The binder covers a mixed surface on its target, a pyridoxamine 5'-phosphate oxidase N-terminal domain-containing protein from Actinomycetota. Helices, strands and loops all contribute, placing aromatic and aliphatic side chains among charged ones.

Target sequence: MGIELTQEVSGRLASDHYGWLTTVAKSGQPVPRLIWFYFDGADLTVYSMPKAAKVAHILQRPHVSLNLDSDGNGGGIIVVGGTADVAATDVDCREDEPYWAKYRDDAAEFGLTEAMASYSTRLKITPTRVWTTPTG

Starting nanobody: DVQLVESGGGLVQAGGSLRLSCAASGFTGGVFATYWGRQAPGKGREWVSGIFGDDDAPAYASSVKGRFTISRDNAKNTLYLQMNNLKPEDTALYYCAKLVLRGRQADPYWGQGTQVTVSS

Here is the predicted structure of the unmutated complex.
Amino acid sequence: MGIELTQEVSGRLASDHYGWLTTVAKSGQPVPRLIWFYFDGADLTVYSMPKAAKVAHILQRPHVSLNLDSDGNGGGIIVVGGTADVAATDVDCREDEPYWAKYRDDAAEFGLTEAMASYSTRLKITPTRVWTTPTG
Amino acid sequence: DVQLVESGGGLVQAGGSLRLSCAASGFTGGVFATYWGRQAPGKGREWVSGIFGDDDAPAYASSVKGRFTISRDNAKNTLYLQMNNLKPEDTALYYCAKLVLRGRQADPYWGQGTQVTVSS
Repeated sequence: MGIELTQEVSGRLASDHYGWLTTVAKSGQPVPRLIWFYFDGADLTVYSMPKAAKVAHILQRPHVSLNLDSDGNGGGIIVVGGTADVAATDVDCREDEPYWAKYRDDAAEFGLTEAMASYSTRLKITPTRVWTTPTG
Repeated sequence: DVQLVESGGGLVQAGGSLRLSCAASGFTGGVFATYWGRQAPGKGREWVSGIFGDDDAPAYASSVKGRFTISRDNAKNTLYLQMNNLKPEDTALYYCAKLVLRGRQADPYWGQGTQVTVSS
């Protein structure tokens, strides 16, 4: 169950490299983590280490939020609410061409190309709600 | 005046151990990742181990898993790498790095490195 996103929201999801994904721990505590993500026009793909807390969280509590960074002045805020699911395990995110096209240069610049092999669990986020604050 | 200063390198026989330190100063803002890399003579950079902000759990390159342990002391702003059962192929310049977020961008910072030489 997904929603149609506006052109502005879709554009930011396509271009922004970082988002804060909040998952809910067993205790009920929301836990935000900075992540890389790929938006295919409908859903978001995130790769994670298999034993990351966020993976365990979504298996029991799939409602998540993803917020993008603001314009630095409290505007241009986008928060996407949705559900997360484990779409695949034991995969190599560097073989996911659309995802890797977005991030391969960052990984190379940071010297982290081989570290990305540890991110072998694919998560799919299906947007169901969006909240925005316009640019200030 | 951001600084990353590695120490603890040296000459060691195969099978030996070393502990590297990376003291950080001048960092403000959110640190997304902190990690160790190495560069052997005539070879490219190789990621060794890191602590990444998306999980706080350490990750290791397959070549060092089970032998190296990364840790940090946030009160001292220091990252450590305990290297056990060292092999000649571990010989390299070991450097630490941090990725710092500023708005929608990440900026990498690198130390100058500390030399580890493992004799057979």

Numbering runs sequentially along each chain and follows no antibody scheme. All structures and binding effects here are computed predictions, not experimental findings. Each step changes the parent, meaning the best design so far. Substitutions are always in the binder, and the residues they touch belong to the target.

## Step 1: Positions 31 and 103

Valine 31 goes to threonine in CDR1, and glycine 103 to asparagine in CDR3. The valine has no lasting contact, and the glycine only grazes the target's Asp69.

I'd call this pair neutral for predicted binding, so the parent stays. Thr31 brushes Leu34, and Asn103 finds no regular partner. Both positions seem too peripheral for these changes to matter.

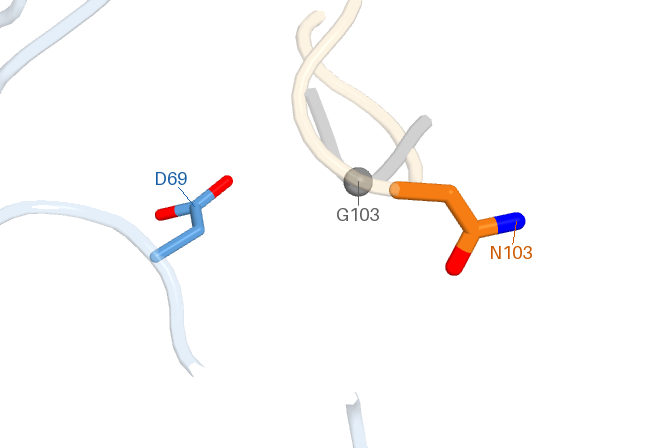
Glycine 103 to asparagine beside the target's Asp69, with the old residue gray, the new one orange and the target blue. Here and below, any dashes link polar atoms that lie close in one sampled model; a bond that most other predictions lack is treated as absent in the text.

## Step 2: Positions 30 and 57

Glycine 30 goes to valine, and alanine 57, in CDR2, also to valine. The glycine has no stable partner, while the alanine skims the target's Met49.

It seems from the prediction that this variant binds more strongly, and it becomes the parent. Val30 rests on Trp20, Val57 meets Met49 and Lys51, and the binder's Arg104 settles against Asp69. The larger side chains probably bury more nonpolar surface, though neither can be credited alone.

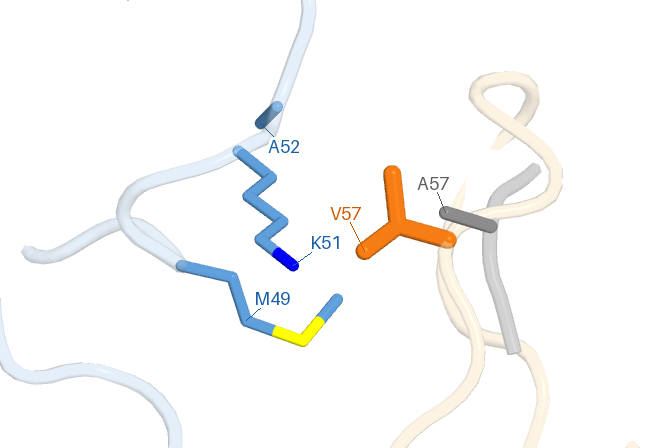
Alanine 57 to valine, with the target's Met49, Lys51 and Ala52.

## Step 3: Positions 54, 57 and 103

The substitutions are aspartate 54 to glutamate, valine 57 to isoleucine and glycine 103 to arginine. The aspartate lies against the target's Arg33, the valine against Met49 and Lys51, and the glycine near Asp69.

Predicted affinity stays about the same, and the parent is kept. Glu54 forms a salt bridge with Arg33, Ile57 adds Ala52, and Arg103 reaches Gly72. These extra contacts bring no clear benefit.

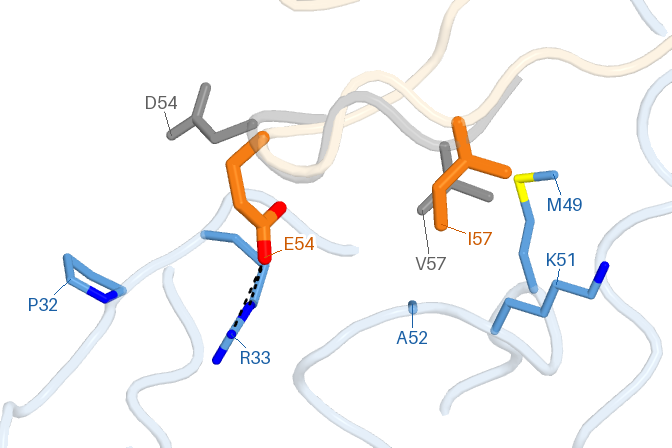
Aspartate 54 to glutamate and valine 57 to isoleucine, near the target's Arg33, Met49 and Lys51.

## Step 4: Positions 103 and 108

Glycine 103 to asparagine returns, with proline 108 to leucine. The glycine grazes the target's Asp69, and the proline sits on Phe110.

The predicted change in binding is a decrease, so both are dropped. Asn103 again has no partner. Leu108 still touches Phe110, but the binder's Trp47 loses Leu112, and its Trp110 loses the target's Phe110. Replacing a rigid proline may shift the surrounding packing, although that substitution is not tested alone.

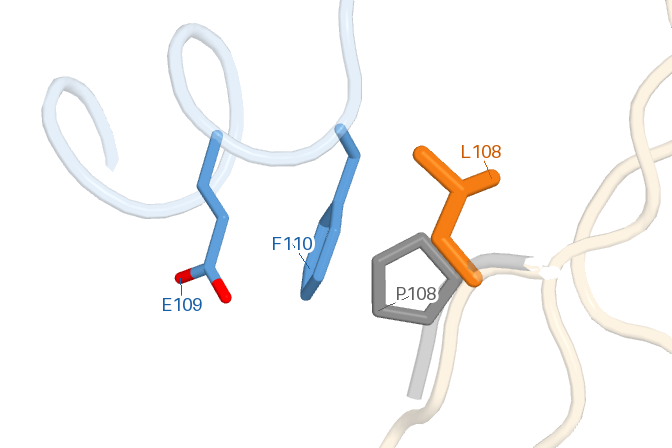
Proline 108 to leucine, with the target's Glu109 and Phe110.

## Step 5: Positions 30 and 103

Valine 30 goes to proline, and glycine 103 to asparagine. The valine leans on the target's Trp20, while the glycine brushes Asp69.

I'd call this a draw for modelled binding, and the parent stands. Pro30 keeps Trp20, Asn103 remains unengaged, and the binder's Phe32 picks up Ile35 and Trp36. The target's tryptophan apparently accepts more than one nonpolar shape.

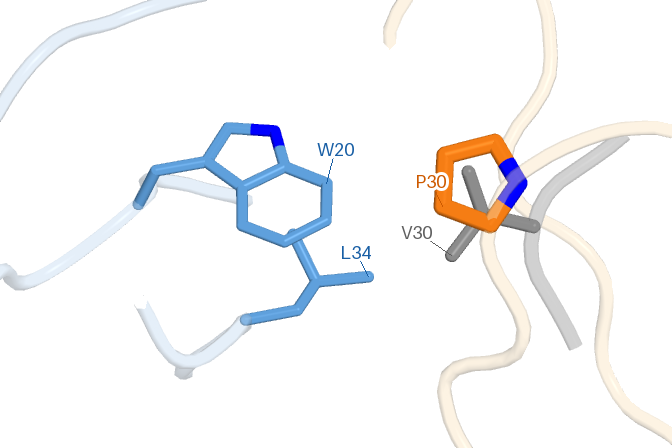
Valine 30 to proline, with the target's Trp20 and Leu34.

## Step 6: Positions 30, 54 and 55

Valine 30 goes to leucine, aspartate 54 to tyrosine and aspartate 55 to tryptophan. The valine touches the target's Trp20, and Asp54 touches Arg33. Asp55 rests on Ala52 and forms salt bridges with Arg33 and Lys54.

This variant seems, as computed, to bind about as strongly as the parent, which stays. Leu30 holds Trp20, Tyr54 loses regular contact, and Trp55 lies against the target's Val31. New packing may offset the lost salt bridges.

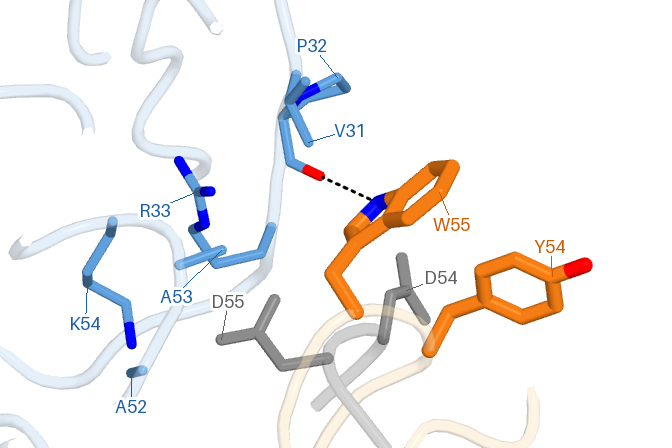
Aspartate 54 to tyrosine and aspartate 55 to tryptophan, near the target's Val31, Arg33 and Lys54.

## Step 7: Positions 106 and 108

Alanine 106 goes to leucine, as does proline 108. The alanine contacts the target's Tyr18, and the proline Phe110.

Predicted affinity is essentially unchanged, and neither is kept. Both leucines meet Phe110. The binder's Trp47 and Trp110 lose the same contacts as in step 4, and its Phe32 leaves Tyr18. Leu106 may be compensating for a cost of replacing the proline.

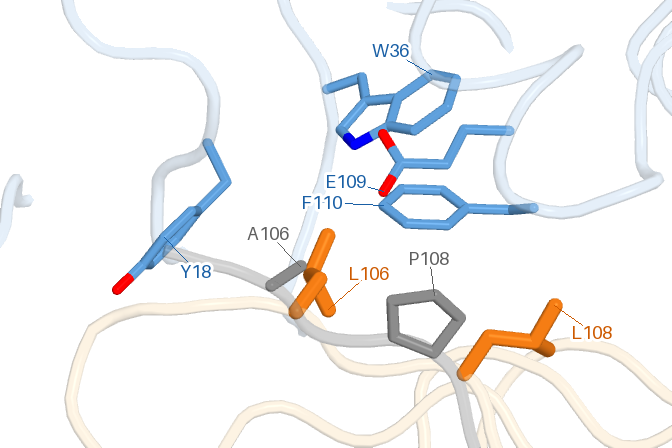
Alanine 106 and proline 108 to leucine, near the target's Tyr18 and Phe110.

## Step 8: Positions 32, 35 and 55

Phenylalanine 32 goes to tryptophan, tyrosine 35 to valine and aspartate 55 to tyrosine. The phenylalanine touches the target's Tyr18 and Leu34. The tyrosine rests on Leu112 and hydrogen-bonds to the Phe110 backbone, while the aspartate pairs with Arg33 and Lys54.

The computed change in binding is a large decrease, and the variant is discarded. Trp32 adds Trp36, but Val35 loses the hydrogen bond and hardly reaches Leu112. Tyr55 touches Arg33 without a salt bridge. Since position 55 tolerated an aromatic in step 6, I suspect the shortening at 35, though Trp32 could contribute.

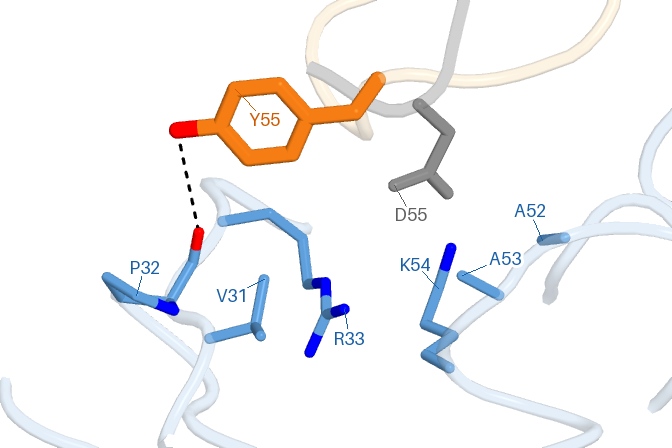
Aspartate 55 to tyrosine, near the target's Arg33, Ala52 and Lys54.

## Step 9: Positions 32, 103 and 106

Phenylalanine 32 goes to arginine, glycine 103 to serine and alanine 106 to serine. The phenylalanine contacts the target's Tyr18 and Leu34, the alanine shares Tyr18, and the glycine skims Asp69.

I'd call this set a heavy loser for predicted binding, so the parent remains. Arg32 keeps both partners and adds Trp36, Ser103 still skims Asp69, and Ser106 hydrogen-bonds to Tyr18 and touches Phe110. A plausible cost is placing arginine's charge among nonpolar groups, which replace water poorly.

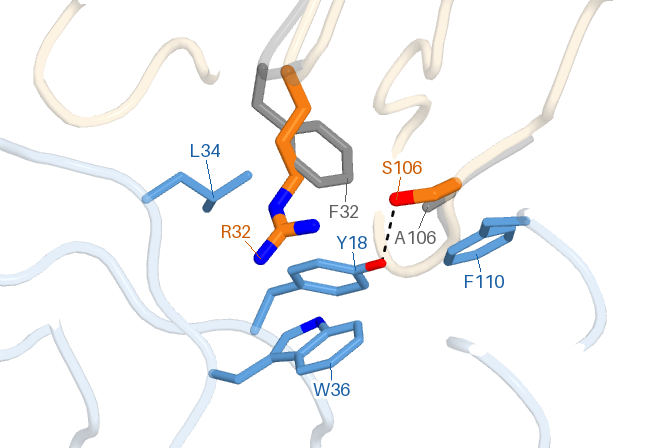
Phenylalanine 32 to arginine and alanine 106 to serine, with the target's Tyr18, Leu34, Trp36 and Phe110.

## Step 10: Positions 100, 101 and 106

Valine 100 goes to isoleucine, leucine 101 to tyrosine and alanine 106 to leucine. The valine has no regular partner, the leucine touches the target's Tyr18 and Leu34, and the alanine touches Tyr18.

It seems that this variant binds more strongly in the prediction, and all three substitutions carry forward. Tyr101 keeps the old contacts, adds Trp20 and hydrogen-bonds to Asp69. Leu106 spans Tyr18 and Phe110, while Ile100 stays unengaged. The binder's Phe32, Tyr35 and Leu99 also gain contacts. Tyrosine plausibly suits an aromatic patch with an acidic edge, but the credit belongs to the set.

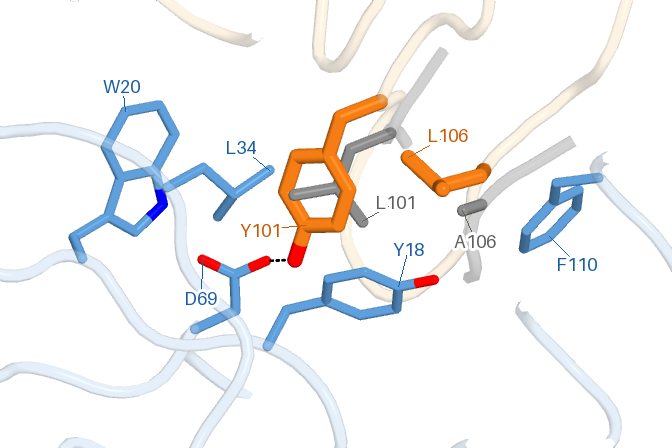
Leucine 101 to tyrosine and alanine 106 to leucine, near the target's Tyr18, Trp20, Asp69 and Phe110.

## Step 11: Positions 32, 99 and 103

Phenylalanine 32 goes to isoleucine, leucine 99 to tryptophan and glycine 103 to lysine. The phenylalanine now touches the target's Tyr18, Leu34 and Trp36. The leucine lies on Phe110 and Leu112, and the glycine near Asp69.

Predicted affinity falls sharply, and the parent stays. Ile32 retains only Leu34, and Lys103 finds no partner. Trp99 trades Leu112 for Glu109 and a hydrogen bond to the Phe110 backbone. Lost nonpolar packing probably outweighs that new bond.

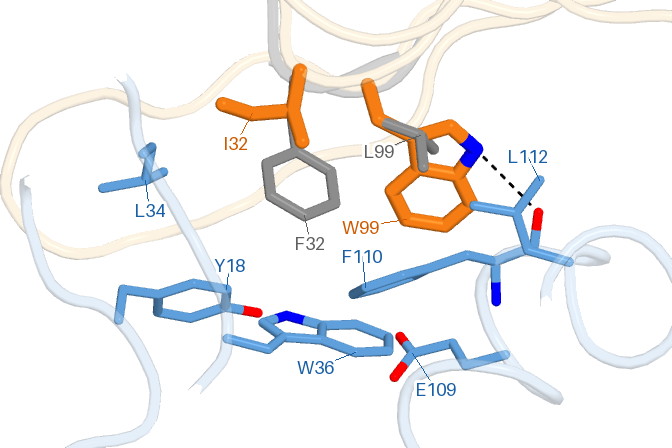
Phenylalanine 32 to isoleucine and leucine 99 to tryptophan, near the target's Tyr18, Leu34, Phe110 and Leu112.

## Step 12: Positions 34 and 58

Threonine 34 goes to isoleucine, as does proline 58. The threonine makes no lasting contact, and the proline just reaches the target's Met49.

The predicted change in binding is an increase, giving a new parent. Neither isoleucine adds a contact. Elsewhere, the binder's Asp54 gains packing and a hydrogen bond with Tyr119, its Val57 loses Lys51, and its Glu46 approaches the like-charged Glu114. The loops may be settling differently, but the contacts offer no direct explanation.

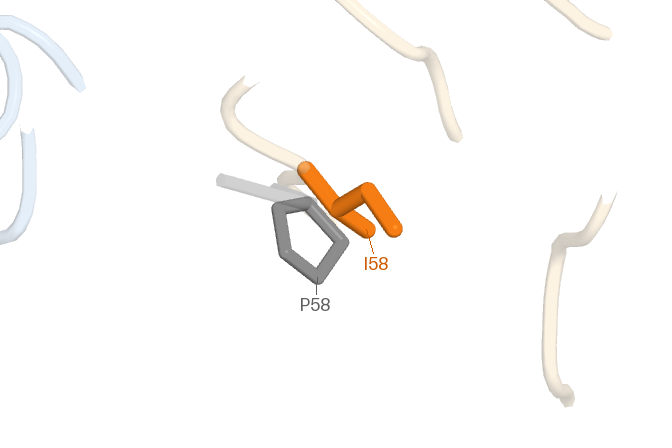
Proline 58 to isoleucine, with no target residue close enough to draw.

## Step 13: Positions 35 and 55

Tyrosine 35 goes to asparagine, and aspartate 55 to glycine. The tyrosine bonds to the target's Phe110 backbone and touches Gly111 and Leu112. The aspartate bridges Arg33 and Lys54 and hydrogen-bonds to the backbone of Ala53 and Lys54.

I'd call this pair a big loser for expected binding, and it is dropped. Asn35 only grazes Leu112, and Gly55 only Ala53, although the binder's Asp54 takes over a salt bridge to Arg33. Shortening both residues likely loosens two anchors at once.

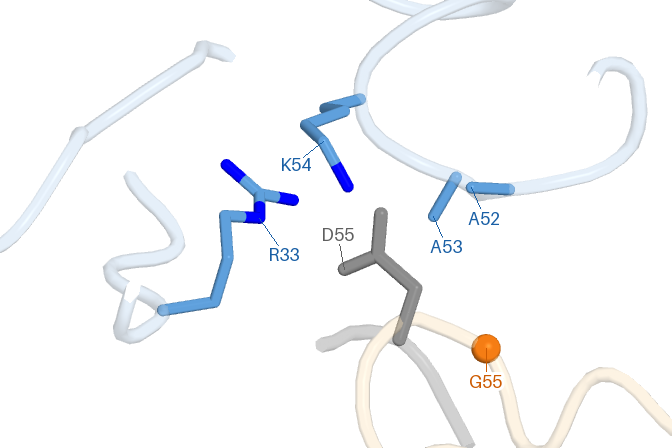
Aspartate 55 to glycine, with the target's Arg33, Ala52, Ala53 and Lys54.

## Step 14: Positions 30, 54 and 55

Valine 30 goes to threonine, aspartate 54 to phenylalanine and aspartate 55 to asparagine. The valine touches the target's Trp20. Asp54 engages Arg33, Lys54 and Tyr119, while Asp55 has the network just described.

This variant seems, as modelled, to bind far less strongly than the parent, which is kept. Thr30 holds Trp20, but Phe54 disengages and Asn55 merely brushes Ala53. The salt bridges disappear without the replacement packing of step 6, which may explain the contrast, though the parent also differs.

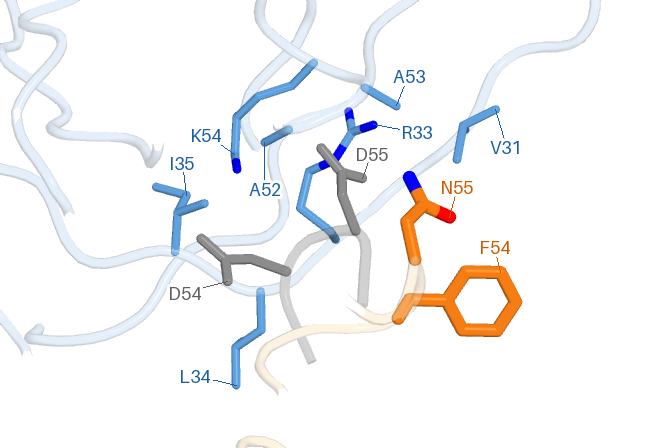
Aspartate 54 to phenylalanine and aspartate 55 to asparagine, near the target's Arg33, Ala53 and Lys54.

## Step 15: Positions 52 and 55

Phenylalanine 52 goes to leucine, and aspartate 55 to glycine. The phenylalanine sits among the target's Met49, Leu112, Ala115 and Tyr119, while the aspartate holds Arg33 and the stretch from Ala52 to Lys54.

Predicted affinity goes down, and the parent stands. Leu52 keeps only Met49 and Tyr119, and Gly55 has no lasting contact. Reduced packing and lost polar bonds could both contribute.

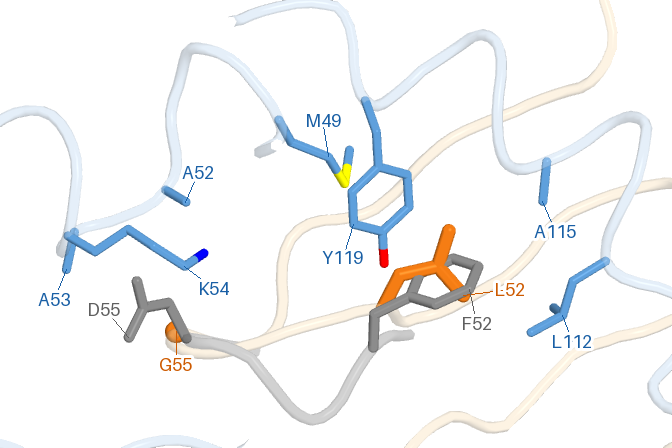
Phenylalanine 52 to leucine and aspartate 55 to glycine, near the target's Met49, Lys54, Leu112 and Tyr119.

## What the predictions favor

The best design combines steps 2, 10 and 12, carrying Val30, Ile34, Val57, Ile58, Ile100, Tyr101 and Leu106. It is predicted to bind far better than the start, with a confidently modelled interface.

Final sequence: DVQLVESGGGLVQAGGSLRLSCAASGFTGVVFAIYWGRQAPGKGREWVSGIFGDDDVIAYASSVKGRFTISRDNAKNTLYLQMNNLKPEDTALYYCAKLIYRGRQLDPYWGQGTQVTVSS

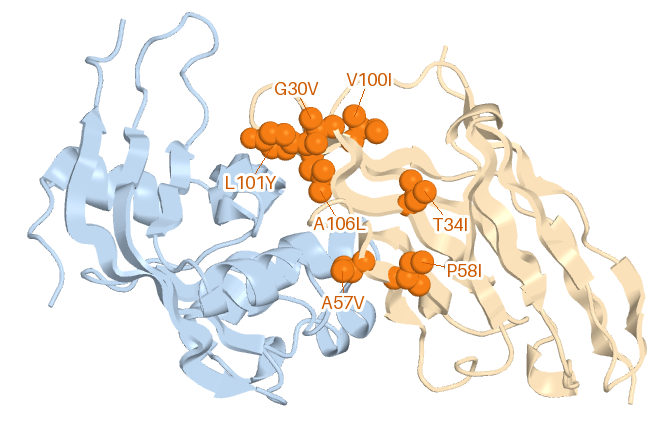
The final complex, with the target pale blue, the binder pale orange and side chains that differ from the start as orange spheres.

The predictions favor broad nonpolar coverage with a few polar anchors, though substitutions came in groups and individual roles are inferred. Over the target's Tyr18, Trp20, Leu34 and Trp36, they favor the binder's aromatic Phe32 and Tyr101, with a nonpolar residue at 30. Around the target's Phe110 and Leu112, they favor the binder's Leu99, Leu106 and Pro108, plus Tyr35 to reach the backbone. The binder's Phe52 and an aliphatic residue at 57 cover the target's Met49. Acidic residues at binder positions 54 and 55 complement the target's Arg33 and Lys54.

The changes to avoid in the binder, by these predictions, are a charged or smaller residue at 32, a short side chain at 35, and removal of the acids without replacement packing. Extra bulk at 99 and loss of the ring at 52 also deserve caution.